The target, a DUF721 domain-containing protein: MGEYSLGDALKYFLNHSKLKGYIQALQIEDVWEQIMGKTIAKYTEKIQIQGKTLFISTSMAPLKQELLYQKENIIKRVNETLGENTINNVVIQ

The starting antibody Fv: VH: EVQLQQSGAELVKPGASVKISCKASGYTFAFTESNWVKQSRGKSLEWIGYIFNYDADTNYNQRFKGKATLTVDKSSSTAYIQLNSLTSEDSAVYYCARNAFFLGDRMGYWGQGTSVTVSS VL: DIVMTQTTSSLSASLGDRVTISCRASQDITLKFNWYQQKPDGTVKLLLYYNYLLMSGVPSRFSGSGSGTDYSLTISNLEPEDIATYYCQQPLGDVETFGGGTKLEIK

In silico complex, binder last:
């Protein structure tokens, strides 16, 4: 049985909706926790998408350094979750 | 690749305590959680709790509060579980498991397990 | 606590078979659902997360399906290395819980 789940169908709809920008902004905090876990999300002070850029803020310097190292993987995982071409850049503040 | 190596099997008497170690090798210990899971002979896996390796913040399954104490030594990338006031019901295999960067709260890496046998 | 129920505790199948292992959650877990494999020697691996996403190195003959409270793991074209016990698990609740396990044996 090779059918899409309900979650996959909803993701497809959101990617092709004119509401995509607003829904992505509301979803990114949940997606971040899904990808990184509750603990890293706790130490993430702010996260948002503007245009095709993901902005991540943390005052924890070792975490900031690791996130900088992992930019390409962050782009990959966010796009896998929210839809291809959602972001193409990450800025860590 | 992340690997978790646990300390060896324990044979102990009722009332004793044991401390099991779980040493991580590979990258990034500090920003992950070390989970502990119990499996009694012929039974399912039972989650004990986790410890955040960076700051030692803990979250316990209520059923194991007072029985288990989780600690971590960041400098050696080693997590520990101490089991107190042992009874035959504590005889089990104990696993450490942890997430990794990009696995969220999922237990992607598991230690080999440590057998604890409590006998009189 | 969220109770995870695997009603089939063991099953036997032949090499090349397609088998399906079911798991039911006591409440909607919104696809936050994982499958683990435990080999006879005790080795445990995460197979699938979020119900249908394969861990790296897991063969494509493993697949997940379901939503809400009802989930399944399917193994197509059963191979000898698939002899194991399979556990479902949810990390959503304050207490993470596993199903009772389904032991897969090959005749």
């Amino acid at each position: 049985m090779g059918e899409y789940s309900l979650g996959d169908a909803l993701k497809y709809f959101l990617n092709h909706s004119k509401l995509k920008g607003y829904i992505q902004a509301l979803q990114i905090e949940d997606v971040w926790e899904q990808i990184m876990g509750k603990t890293i999300a706790k130490y993430t002070e702010k996260i948002q998408i503007q245009g095709k850029t993901l902005f991540i803020s943390t005052s924890m310097a070792p975490l900031k350094q690791e996130l900088l190292y992992q930019k390409e993987n962050i782009i990959k995982r966010v796009n896998e979750t929210l839809g291809e071409n959602t972001i193409n850049n990450v800025v860590i503040q | 690749e992340v690997q978790l190596q646990q300390s060896g099997a324990e044979l102990v008497k009722p009332g004793a305590s044991v401390k099991i170690s779980c040493k991580a090798s590979g990258y990034t210990f500090a920003f992950t959680e070390s989970n502990w899971v119990k499996q009694s002979r012929g039974k399912s896996l039972e989650w004990i709790g986790y410890i955040f390796n960076y700051d030692a913040d803990t979250n316990y399954n209520q059923r194991f509060k007072g029985k288990a104490t989780l600690t971590v030594d960041k400098s050696s990338s080693t997590a520990y579980i101490q089991l107190n006031s042992l009874t035959s019901e504590d005889s089990a295999v104990y696993y450490c498991a942890r997430n990794a960067f990009f696995l969220g709260d999922r237990m992607g890496y598991w230690g080999q397990g440590t057998s604890v046998t409590v006998s009189s | 606590d969220i109770v995870m129920t695997q009603t089939t505790s063991s099953l036997s199948a032949s090499l090349g078979d397609r088998v399906t292992i079911s798991c039911r959650a006591s409440q909607d877990i919104t696809l936050k659902f994982n499958w683990y494999q435990q080999k006879p020697d005790g080795t445990v691996k995460l197979l699938l997360y979020y119900n249908y996403l394969l861990m790296s190195g897991v063969p494509s003959r493993f697949s997940g399906s379901g939503s809400g409270t009802d989930y399944s793991l399917t193994i197509s074209n059963l191979e000898p290395e698939d002899i194991a016990t399979y556990y479902c698990q949810q990390p959503l609740g304050d207490v993470e819980t596993f199903g009772g396990g389904t032991k897969l044996e090959i005749k």

The site was largely helical. Target I35, M36, I40, Y43, M60, P62, L63 and L67 offered nonpolar surface, interspersed with acidic D30, E33 and E66, basic K38, K42 and R77, and polar Q34, T39 and Q70. The antibody initially engaged it mostly through the three VH loops. Numbering is sequential along each chain, and residues labelled VH or VL belong to the antibody. The structures, and every reported rise, fall or absence of change in binding, are computational estimates rather than measurements.

The first candidate combined VH F101N, F102V and G104L in CDR-H3. VH F101 had rested against target M36, I40, E66, L67 and Q70, while VH F102 lay along I35, M36, Q70, N73 and I74, its backbone hydrogen-bonded to R77. VH G104 had a backbone hydrogen bond with target I35. Computed binding went down, and the complex could not be placed reliably. Lost aromatic packing or crowding at the glycine could each be responsible.

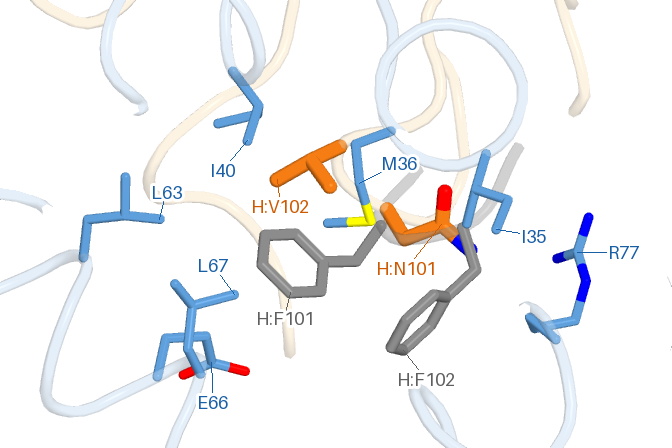
VH F101N and F102V overlaid on the earlier pose near target I35, M36, L67 and R77, with old side chains gray, new ones orange and target residues blue. In every panel, a dashed line is a polar contact in that particular model; the text follows the consensus of the predictions, so the two can differ.

VL F33L replaced a CDR-L1 residue that had no consistent contact with the target. Predicted affinity was about the same. Leucine also stayed out of the interface, and the starting design remained the baseline.

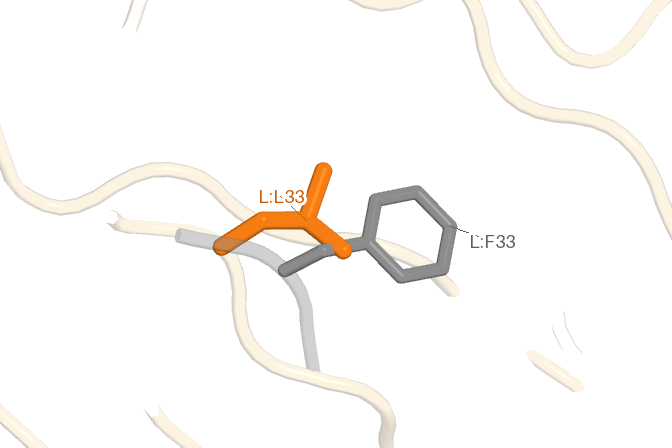
VL F33L, with no target residue near enough to be shown.

In CDR-H2, VH D55Y replaced an aspartate hydrogen-bonded to target Y43. The modelled interaction got stronger, making this the baseline. Tyrosine leaned against Y43, while VH F52 gained contact with target I40 and M60, and VH F31 with E66. Better packing may have helped, as may removing a charge beside a largely nonpolar patch.

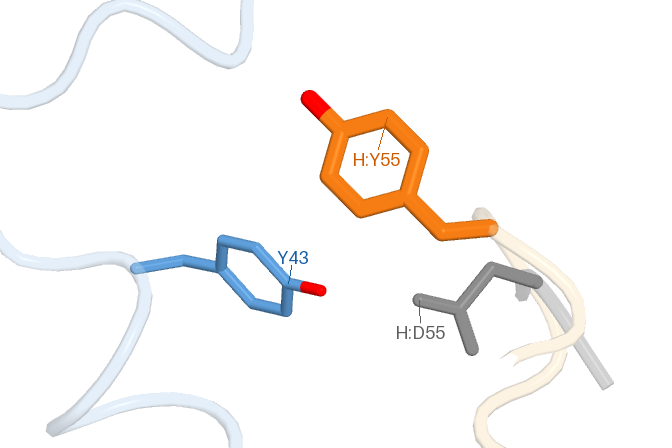
VH D55Y beside target Y43.

VH Y54S, F101E and F102E came next. The tyrosine had covered target M60 and P62, and the phenylalanines the surface around M36 and Q70. Predicted affinity was far lower, with no dependable pose. Stripping out these rings and bringing acids toward nonpolar surface and target E66 was probably costly, although the substitutions could not be judged separately.

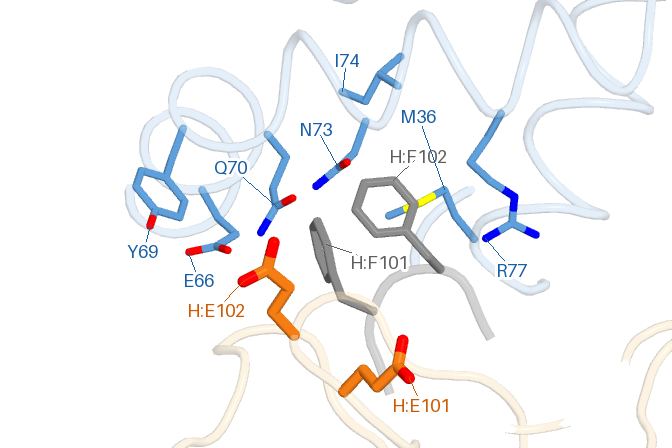
VH F101E and F102E overlaid on the earlier pose near target M36, E66, Q70 and R77.

VL L92Y altered a CDR-L3 residue with no regular partner on the target. Computed binding hardly moved. The tyrosine only grazed target K38, and a new salt bridge between VL K32 and target E33 brought no evident benefit. The substitution was dropped.

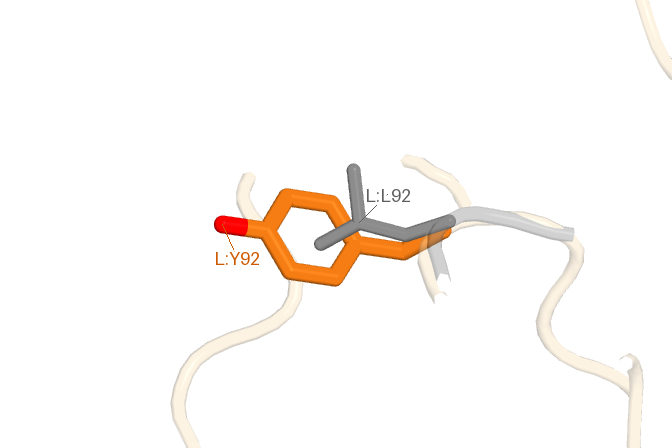
VL L92Y, with no target residue in view.

VH F31L was paired with VL P91T. The phenylalanine had touched target M60, P62, L63 and E66, and the proline's backbone had hydrogen-bonded to K38. Computed binding went up, and both were kept. In a shifted pose, leucine still met P62, L63 and E66, and threonine preserved the backbone bond. VH R106 moved away from the like charge of target R77, while VL E96 lost a salt bridge to K38. A better fit at VH 31 was plausible, but this pair alone could not establish it.

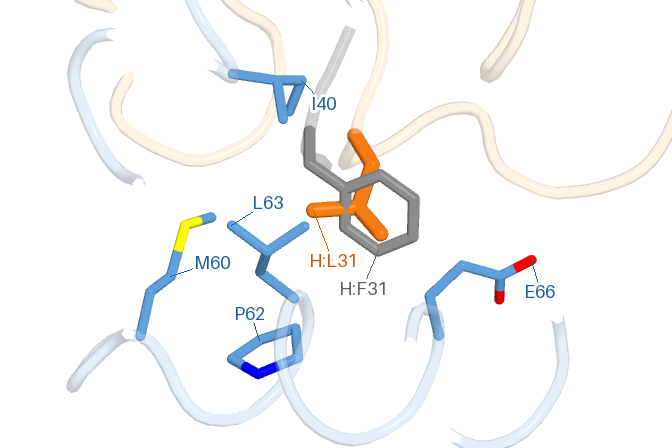
VH F31L among target I40, M60, P62, L63 and E66.

The next candidate carried VH D57Q and G104F. The aspartate had formed a salt bridge with target K42 and a hydrogen bond with Y43, while the glycine lay lightly against I35, M36 and G37. The modelled interaction got weaker, so neither was retained. Glutamine kept the hydrogen bond but lost the charge pair, and phenylalanine merely brushed target Q34 and I35. The pose moved, and VH D105 lost its packing against K38. Either the missing charge or the added bulk could explain the decline.

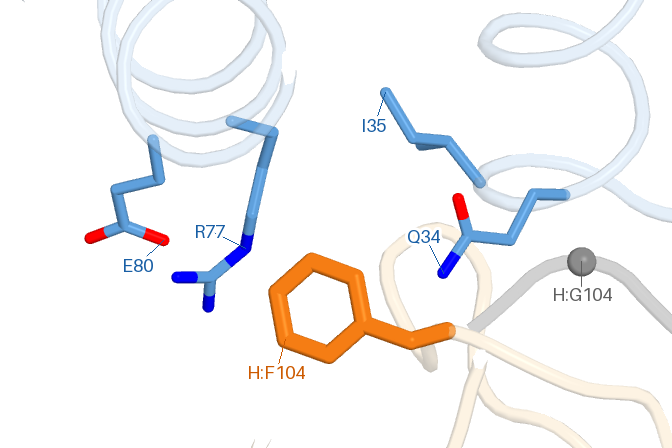
VH G104F near target Q34, I35, R77 and E80.

VL G93S added a side chain where the backbone had hydrogen-bonded to target K38. Predicted affinity was essentially unchanged, as was the baseline. Serine made only slight contact with K38, but VH D105 gained a salt bridge to that lysine, perhaps compensating.

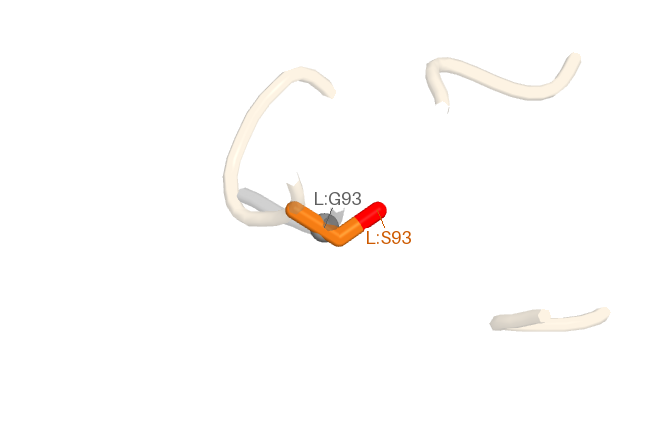
VL G93S, with no target residue close enough to draw.

VH E33D shortened a CDR-H1 acid that touched and hydrogen-bonded to target T39. Predicted affinity was higher, and the substitution entered the baseline. Aspartate made the same contacts, so these did not explain the gain. A shorter side chain may lose less freedom on forming the bond.

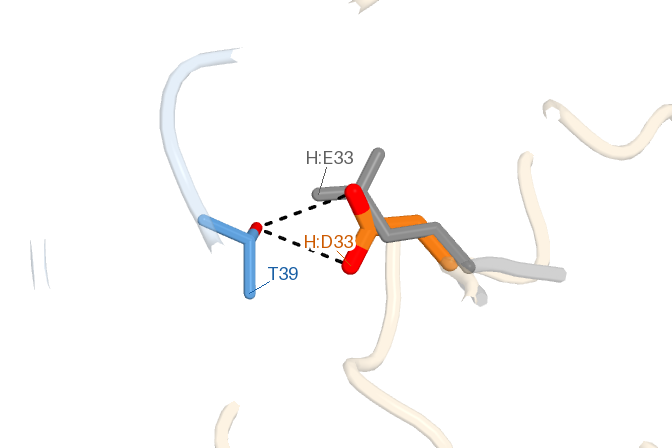
VH E33D beside target T39.

VL G93S was then combined with VL T30S. The glycine had its backbone bond to target K38, and the threonine had no lasting contact. The modelled interaction held level, and neither was adopted. The backbone bond survived this time, and VL S30 remained uninvolved. A salt bridge gained between VH D105 and K38 may have offset one lost between VL K32 and target E33.

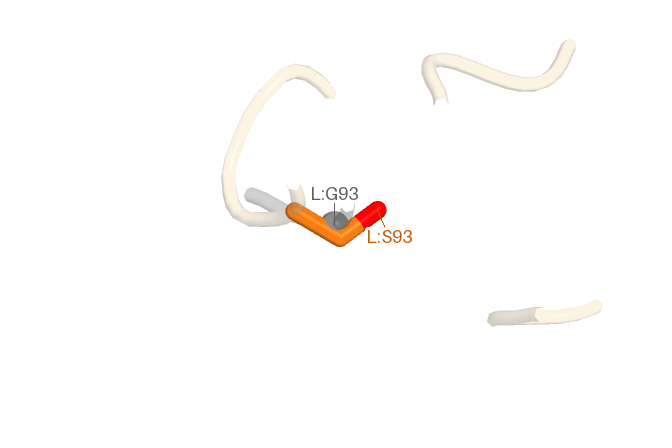
VL G93S from the paired substitution, shown without nearby target residues.

VL L92D put an acid in place of a leucine that just reached target K38. Computed binding stayed about where it was, and leucine was retained. The pose shifted, but aspartate found no stable partner, so placing an opposite charge in the lysine's vicinity had not produced a salt bridge.

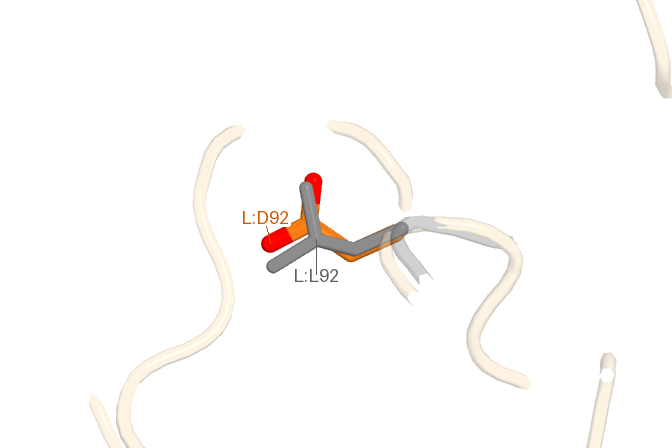
VL L92D, with no target residue in range.

VH L31F restored the original ring where leucine lay against target M60, P62, L63 and E66. Computed binding went down. Phenylalanine touched the same residues, suggesting that leucine's advantage lay in shape. This isolated reversal supported a role for VH F31L in the earlier paired gain, and leucine stayed.

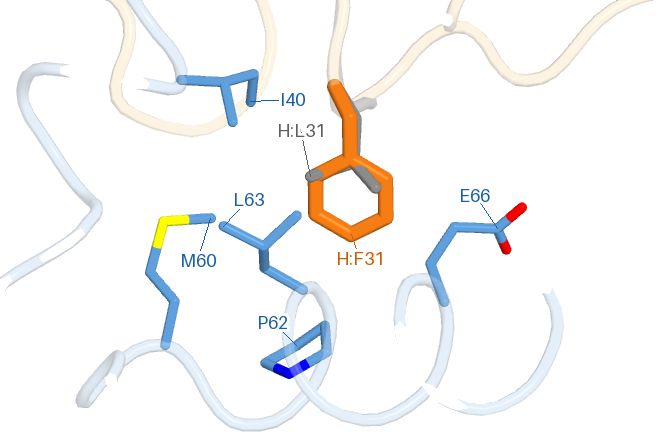
VH L31F among target I40, M60, P62, L63 and E66.

VH Y55N and F102G were tested with VL M55Q. The tyrosine had contacted target Y43 and M60, the phenylalanine had spanned the surface from I35 to R77, and the methionine had no steady partner. Predicted affinity was much the same, leaving the baseline in place. Asparagine hydrogen-bonded to Y43, glycine kept the backbone bond to R77, and glutamine remained uninvolved. As the pose shifted, new contacts included a backbone bond from VH L103 to target I35 and a salt bridge from VL E96 to K38, while VH F101 lost touch with L67. Such rearrangement may have compensated for the missing rings.

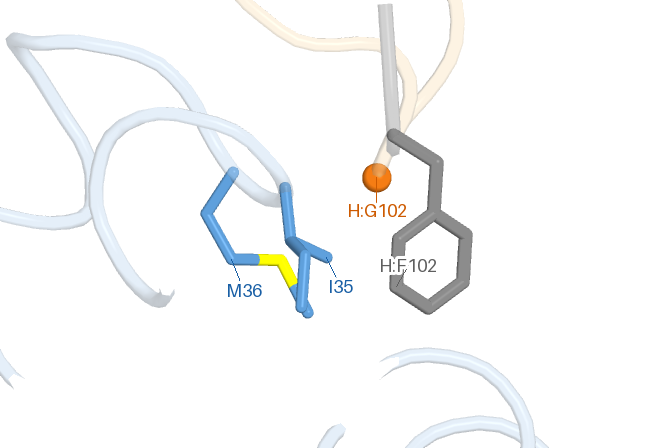
VH F102G near target I35 and M36, with the earlier binder overlaid on the new pose.

Another candidate joined VH L103Q with VL F33L and L53K. Of the old residues, only VH L103 had reached the target, skimming I35. The modelled interaction got stronger, and all three were carried forward. Glutamine still skimmed I35, while VL K53 hydrogen-bonded to target Q34. VH F52 gained contact with I40 and VH D105 a salt bridge to K38, although VH R106 lost a bond to the Q34 backbone and approached R77 again. Since VL F33L alone had been neutral, the other substitutions were likelier contributors.

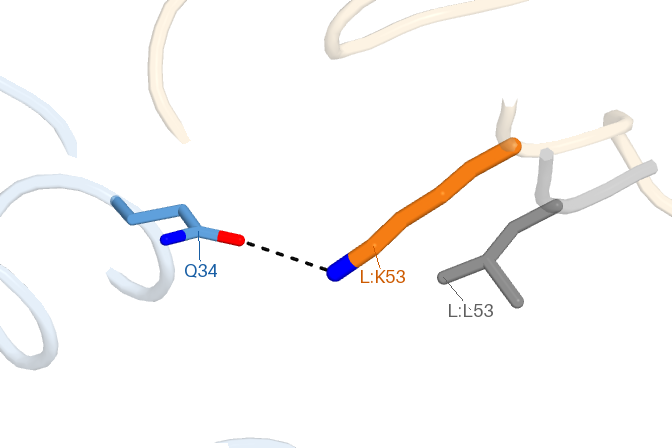
VL L53K beside target Q34.

VH F52V and D57F were combined with VL K32R. The phenylalanine had covered target T39, I40, Y43 and M60, the aspartate had bonded to K42 and Y43, and the lysine had paired with D30 and E33. Computed binding went down sharply, and the set was discarded. Valine reached only T39, the new phenylalanine lay against Y43 without the polar bonds, and arginine paired only with D30. VL K53 also lost its bond to Q34. The losses of packing and charge pairing probably added up.

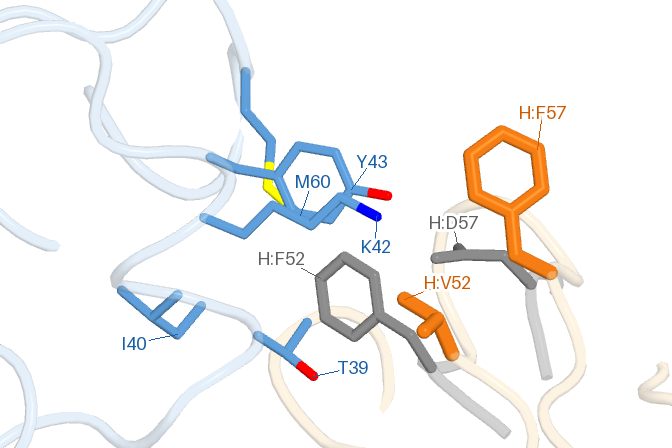
VH F52V and D57F near target T39, I40, K42, Y43 and M60.

VH Y54F removed the hydroxyl from a ring resting on target M60 and P62. The modelled interaction was comparable, and tyrosine remained. Phenylalanine made the same contacts, suggesting that the hydroxyl contributed little.

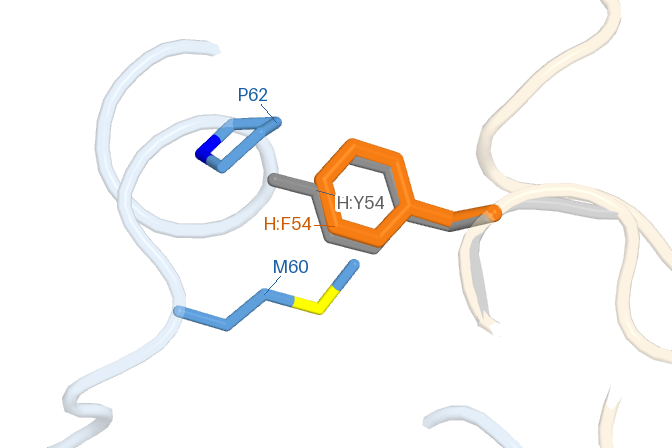
VH Y54F against target M60 and P62.

VH Y55N and F102G returned alongside VH F29N. VH F29 had no persistent target contact, VH Y55 lay against target Y43 and M60, and VH F102 still contacted I35, M36, Q70, N73, I74 and R77. Predicted affinity was higher, and this candidate became the baseline. VH N29 grazed target E66, VH N55 hydrogen-bonded to Y43, and VH G102 kept the backbone bond to R77. VH F101 gained contact with I40, perhaps because the loop had more freedom to settle. Both the third substitution and the baseline differed from the earlier neutral test, so no single change could be credited.

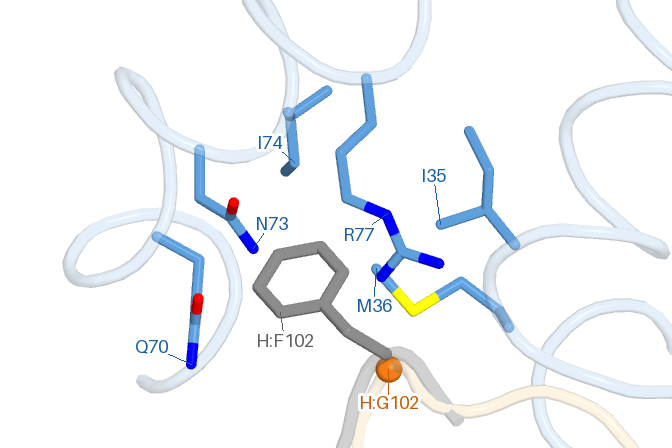
VH F102G near target I35, M36, Q70, N73, I74 and R77.

VL L92Y and D94T replaced residues that each made marginal contact with target K38. Computed binding showed no clear change, and neither was kept. Both new residues lacked consistent contacts, suggesting that these side chains mattered little.

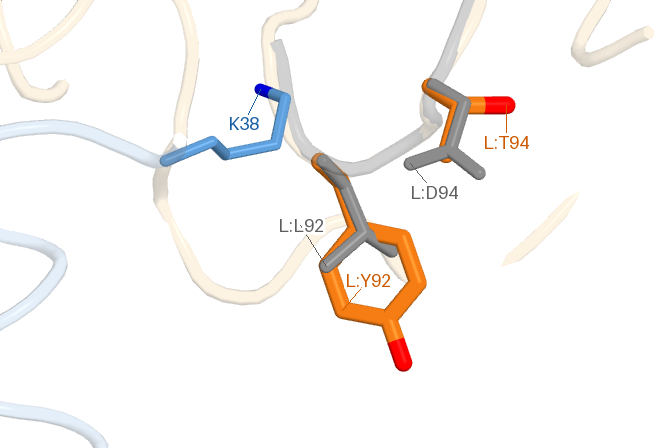
VL L92Y and D94T near target K38.

The best design carried VH F29N, F31L, E33D, D55N, F102G and L103Q with VL F33L, L53K and P91T. Its predicted affinity was far higher than that of the starting antibody, and its interface was modelled with confidence.

Its sequence: VH: EVQLQQSGAELVKPGASVKISCKASGYTNALTDSNWVKQSRGKSLEWIGYIFNYNADTNYNQRFKGKATLTVDKSSSTAYIQLNSLTSEDSAVYYCARNAFGQGDRMGYWGQGTSVTVSS VL: DIVMTQTTSSLSASLGDRVTISCRASQDITLKLNWYQQKPDGTVKLLLYYNYKLMSGVPSRFSGSGSGTDYSLTISNLEPEDIATYYCQQTLGDVETFGGGTKLEIK

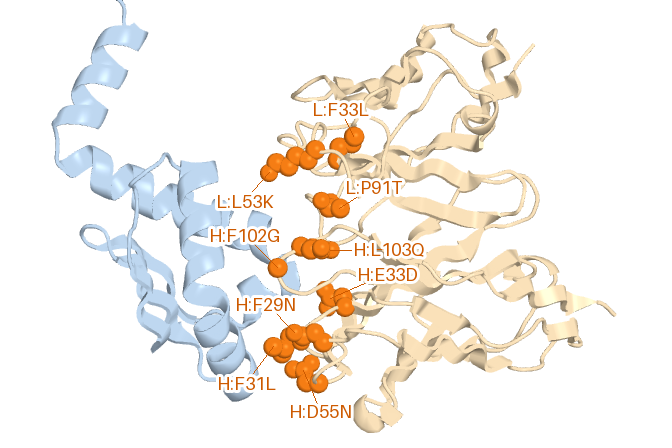
The final complex, with the target pale blue, the antibody pale orange and side chains differing from the start as orange spheres.

For this target, the predictions favor a nonpolar core with selected polar partners around it. The core uses aromatic rings at VH 101, against target M36, I40, L63 and L67, and at VH 52, against T39, I40, Y43 and M60. Tyrosine or phenylalanine suits VH 54, and leucine is preferred to phenylalanine at VH 31. Around the core, the models favor aspartate at VH 33 for target T39 and at VH 57 for K42, with an uncharged tyrosine or asparagine at VH 55 for Y43. In the best model, VL K32 pairs with target D30 and E33, and VH D105 and VL E96 pair with K38.

Elsewhere the modelled interface relies on backbone bonds: VH 102 to target R77, VH 104 to I35, and VL 91 and 93 to K38. Glycine can serve at VH 102 despite the original ring's broad contact, and changes at VL 92–94 offered no predicted gain. The predictions argue against polar or acidic residues at VH 101, bulk at VH 104, shrinking VH 52 and removing the acid at VH 57, although each of these was tested only alongside other substitutions.